The target is a putative acetyltransferase from Tolumonas.

Target sequence: MVIRRSEPQDMPQLTAIWLQASLHADEFLPAATWWHRQESMRKQLECGTEVWVADDENHVVGFVALNANELLELYVEPANYNQHLAEELLNFAKQHHPVLYHRACAEHADEIEFYQKQGFRIKEAHKHPVWQLEEYWMECRSA

Starting binder sequence: SILDLIVEMQREPFGGNPKYKPFFDRMDEILERMRNTDDDEEHKKLIRELAQALTDLADAVRQ

In silico complex, binder last:
């Protein structure tokens, strides 16, 4: 397995991974609410976003997307879901970013626990004015 | 949005190649069904179908 920069031909698989992971994580939300939360994906893939993929013998199994020092998305295929792949992608991002930020939905307890174990700490908590869902701003500083 | 990403794929890098047209035709049909339903469970099923269609396109691109 190799971590490499994304290429245009990766787009279908990146979108598929994202759809599967996002639907699994937010399956308790009404579909309309879920669609409104998907707005960030277009920005990640259109505007010079830094995207790295985990490529396993010509099969993309996960990716991490960043904008400056913000980790926007970190997803792995549900079929290959394990903390080691996600940890590998996150460690790759940390190597290039002395400070990383991440926004997490407070209801995603497993996601928050994962980032806390990886050195992130909650800095702020805000309730989204439209969705009424609490969102955490998390930070990881490398020494 | 996801809908915008799929439209962008049809233009580049996959637009104009007849090998990929059937995959985009299927995705267009799924998107049309999504616009015509308000049912939460039907939307979720259609999202899963869309993800499978994208996986199938990815498989075709690797070949």

Every structure and binding effect described here was computed, and none was measured.

## Mutant 1: position 54

Swapping L to R at position 54 of the binder gave a much weaker predicted binder. L54, in helix 3, had rested against the target's P12, T15 and A16, and with arginine no reliable complex emerged. That small, uncharged patch probably could not accommodate a long, charged side chain.

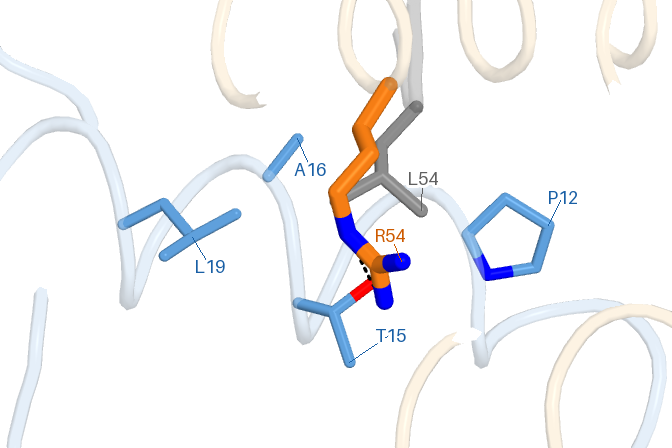
L to R at position 54 beside target P12, T15, A16 and L19, with the old side chain gray, the new one orange and target residues blue. Only one of the repeated predictions is pictured each time, with dashes for its possible hydrogen bonds; only those that persist from model to model count as bonds in the text.

## Mutant 2: positions 8 and 48

With E to M at position 8 and R to Q at position 48, expected binding was about unchanged. In helix 1, M8 reached the target's E46, while in helix 3, Q48 leaned on target L23 as arginine had. The binder's I2 and D40 lost contacts, perhaps offsetting any gain. The starting design remained the parent sequence.

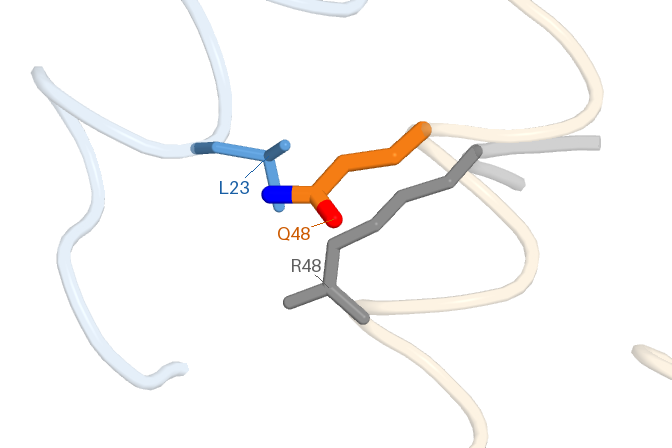
R to Q at position 48, with target L23.

## Mutant 3: position 40

The swap of D to N at position 40 was expected to make a stronger binder. This helix 3 residue kept its hydrogen bond to the backbone of target A31 but left P30, and the binder's R35 settled against target W35. A neutral amide may cost less to shield from water than a charged carboxylate. This mutant became the parent sequence.

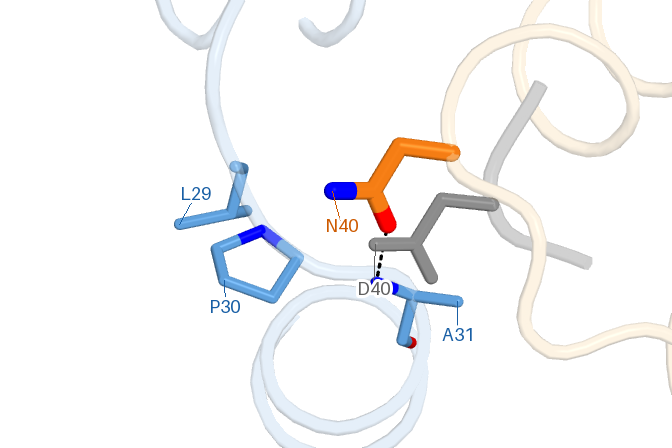
D to N at position 40, with target L29, P30 and A31.

## Mutant 4: positions 55 and 62

Combining T to Q at position 55 with R to A at position 62 produced a weaker predicted binder. Q55 only grazed the target's Q13, A16, H59 and E77. Alanine gave up arginine's contact with target N58, including a backbone hydrogen bond. The two swaps in helix 3 came together, so neither could be blamed alone.

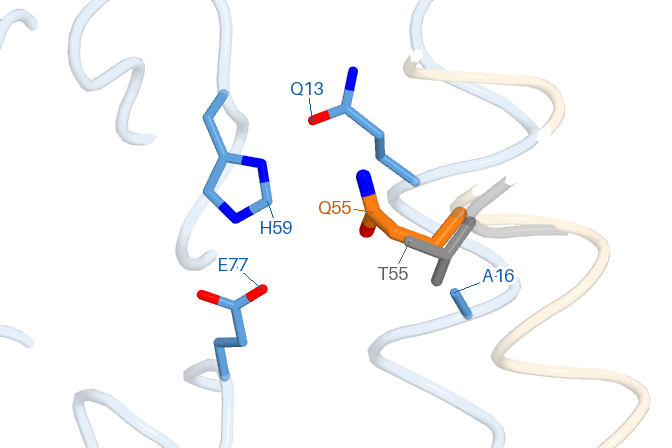
T to Q at position 55, with target Q13, A16, H59 and E77.

## Mutant 5: position 10

Changing Q to N at position 10 left a binder expected to be about as strong as the parent sequence. Neither amide made lasting contact with the target from this spot in helix 1, so side-chain length probably mattered little in this pose. The swap was not kept.

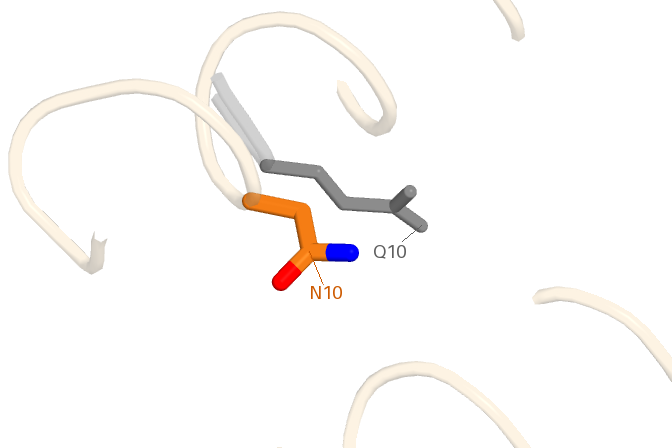
Q to N at position 10, with no target residue near enough to draw.

## Mutant 6: position 8

E to D at position 8 made no real difference to predicted binding. Glutamate had only brushed the target's E46, and aspartate put its negative charge near that same acid. Any repulsion at this peripheral site was apparently mild, and the parent sequence stood.

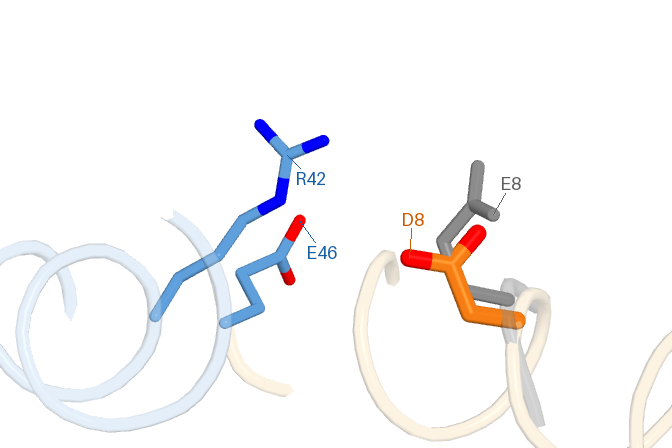
E to D at position 8, with target R42 and E46.

## Mutant 7: position 13

A stronger binder was expected from P to L at position 13. Proline had touched the target's P8 and Q9, whereas leucine lay against M11, and the pose shifted. Along helix 1, I2 gained target R42, L5 gained L45 and I6 gained T15, while M9 left target M11 and P12. Leucine's greater hydrophobic reach and freer backbone may have helped reseat the helix. This became the parent sequence, with N40 retained.

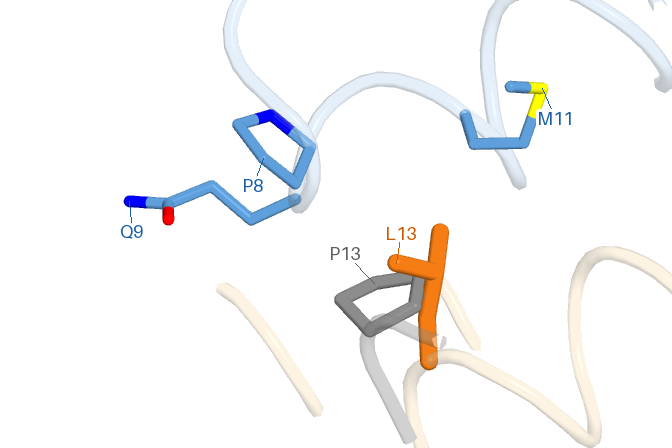
P to L at position 13, with target P8, Q9 and M11.

## Mutant 8: positions 10 and 57

The mutant with Q to K at position 10 and L to F at position 57 was expected to be a far weaker binder. In the parent sequence, Q10 now lay against target M11 and P12 and hydrogen-bonded to T15. Lysine held none of these, while F57 still met target P12. The pose moved, and the binder's I2 and I6 lost target W18. Either the new charge or the bulkier ring could have been responsible.

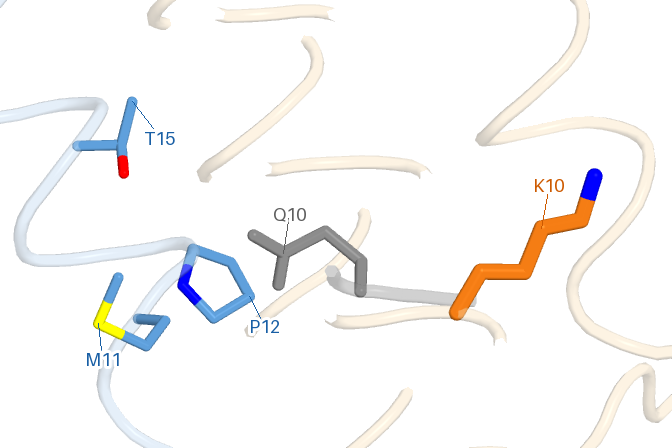
Q to K at position 10, with target M11, P12 and T15.

## Mutant 9: positions 50 and 58

Pairing L to V at position 50 with A to V at position 58 also gave a much weaker predicted binder. The shorter V50 scarcely reached target L19, while V58 put more bulk against target P12 and Q13. The binder's Q10 lost its hydrogen bond to target T15. Poorer fit at either site, or valine's low helix propensity, might explain the drop.

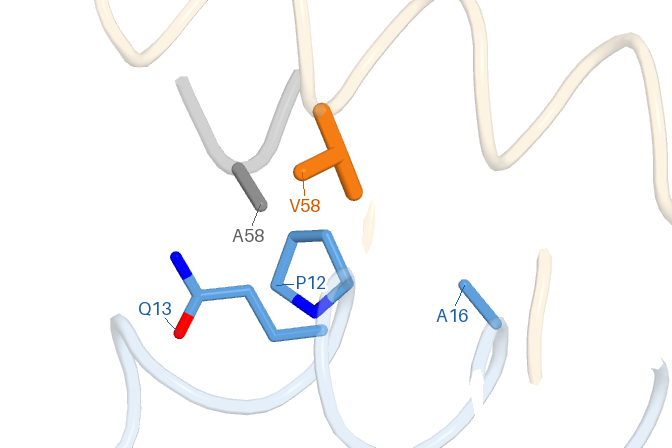
A to V at position 58, with target P12, Q13 and A16.

## Mutant 10: positions 10 and 58

After Q to L at position 10 and A to S at position 58, predicted strength stayed level. L10 covered target M11 and P12 but could not hydrogen-bond to T15, and S58 kept target Q13 while losing P12. A new salt bridge from the binder's R62 to target D10 may have compensated. Neither swap was carried forward.

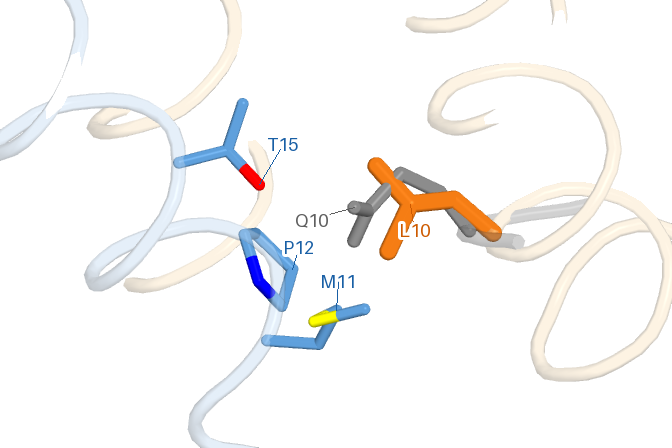
Q to L at position 10, with target M11, P12 and T15.

## Mutant 11: position 62

R to V at position 62 yielded a binder expected to match the parent sequence, which stayed in place. Valine lost the hydrogen bond to the backbone of target N58 and only skimmed that residue. The bond therefore seemed dispensable in this background.

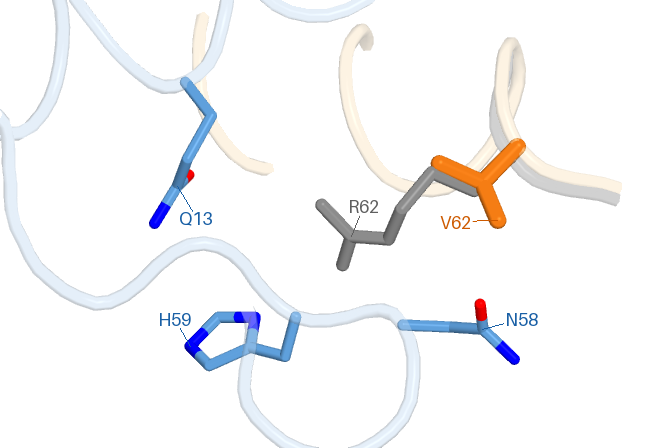
R to V at position 62, with target Q13, N58 and H59.

## Mutant 12: position 51

Expected binding held steady with A to V at position 51. Valine kept alanine's contact with target L19 and added Q20. There seemed to be room for a slightly larger side chain but little to gain from it, and the swap was dropped.

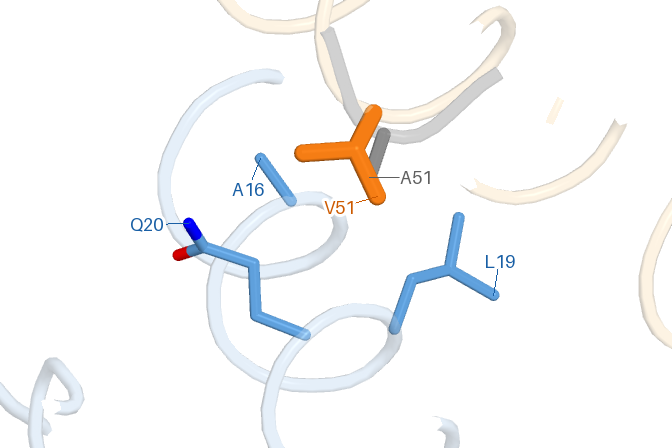
A to V at position 51, with target A16, L19 and Q20.

## Mutant 13: position 44

With K to F at position 44, the binder was expected to be far weaker. Lysine, in helix 3, had made only glancing contact with target L23, yet the mutant could not be placed on the target with confidence. So light a contact did not explain so large a loss.

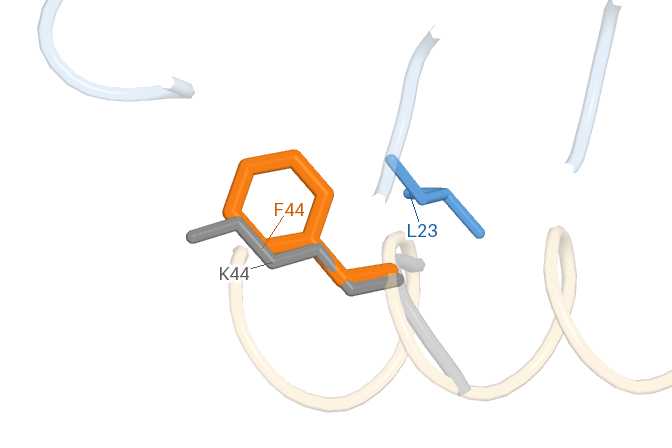
K to F at position 44 near target L23, with the mutant laid onto the parent sequence's pose.

## Mutant 14: positions 3 and 44

L to Y at position 3, together with K to Y at position 44, made a weaker predicted binder. It adopted a different pose, in which Y44 met target Q20 and Y3 lost leucine's faint touch on target L19. Both rings tried at position 44 thus accompanied a disrupted pose, suggesting that a flexible, polar residue suited it better, though Y3 may have contributed here.

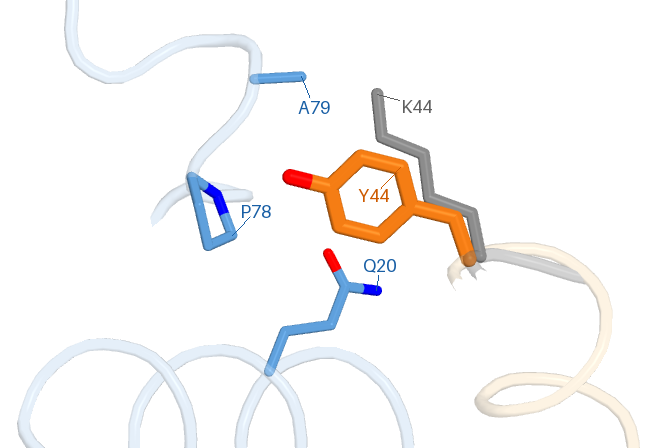
K to Y at position 44 near target Q20, P78 and A79, with the old binder laid onto the new pose.

## Mutant 15: position 2

The conservative swap of I to L at position 2 was expected to give a weaker binder. Both residues nestled among the target's W18, Q38, M41 and R42, but the binder's L5 lost target R42. Isoleucine's branching may have fitted this hollow better and steadied the start of helix 1.

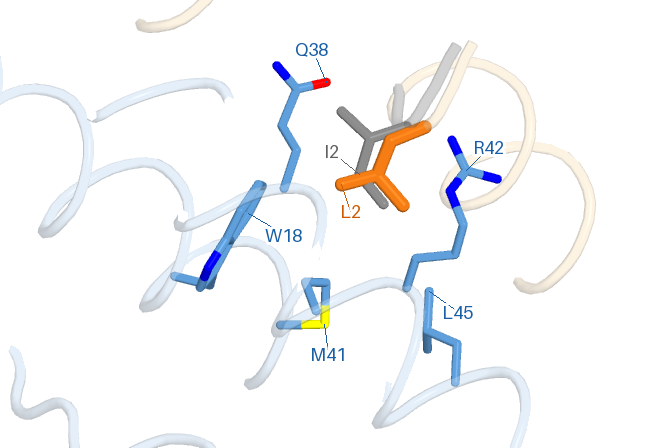
I to L at position 2, with target W18, Q38, M41, R42 and L45.

## Mutant 16: positions 9 and 10

M to K at position 9 plus Q to N at position 10 gave a stronger predicted binder. K9 lay against target L45, which methionine had hardly reached, presumably using its hydrocarbon stem. N10 preserved the contacts with target M11 and P12 and the hydrogen bond to T15, and the binder's I6 gained target L19. N10 had been tried alone only before the pose shifted, so the credit could not be divided. Both swaps were kept.

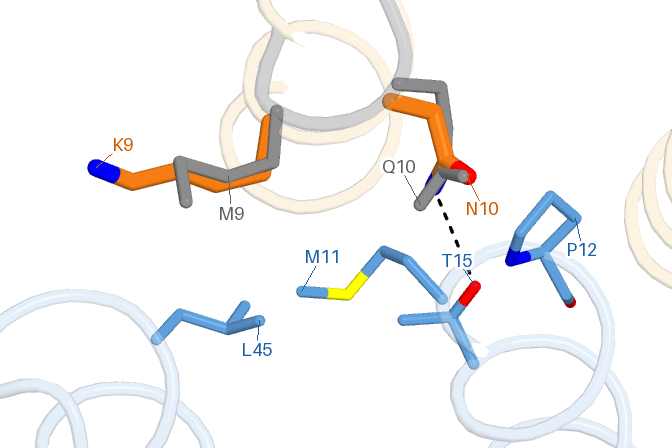
M to K at position 9 and Q to N at position 10, with target M11, P12, T15 and L45.

## What the predictions favored

Mutant 16 was the best design, carrying K9, N10, L13 and N40. It had a confidently modelled interface and was expected to be a far stronger binder than the starting design.

Final sequence: SILDLIVEKNRELFGGNPKYKPFFDRMDEILERMRNTDDNEEHKKLIRELAQALTDLADAVRQ

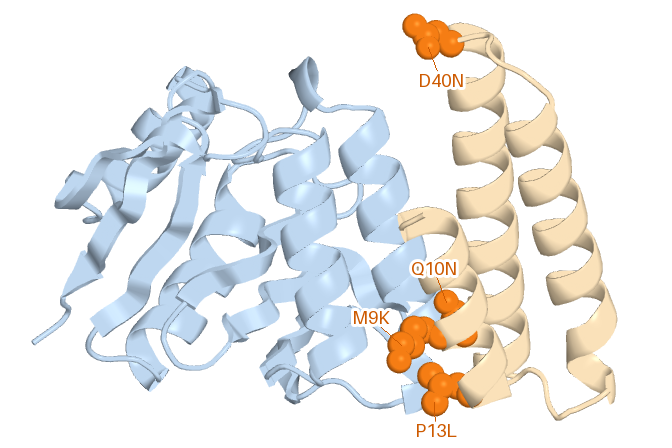
The final complex, with the target pale blue, the binder pale orange and side chains that differ from the start as orange spheres.

The predictions favored a largely hydrophobic face built from helices 1 and 3. On helix 1, I2 sat by target W18 and M41, L5 and K9 met L45, I6 covered T15, W18 and L19, and L13 and F14 lined the stretch from P8 to P12. A neutral amide at position 10 hydrogen-bonded to target T15, although leucine was tolerated alongside S58.

On helix 3, the models favored aliphatic I47, L50 and A51 around target L19, L54 against T15 and A16, and L57 and a small residue at 58 near P12 and Q13. Asparagine was preferred to aspartate at position 40, while positions 8, 51 and 62 allowed some variation.

The predictions argued against arginine at 54, aromatic rings at 44 and leucine at 2. They also disfavored K10 with F57, V50 with V58, and Q55 with A62, though these were tested only as pairs.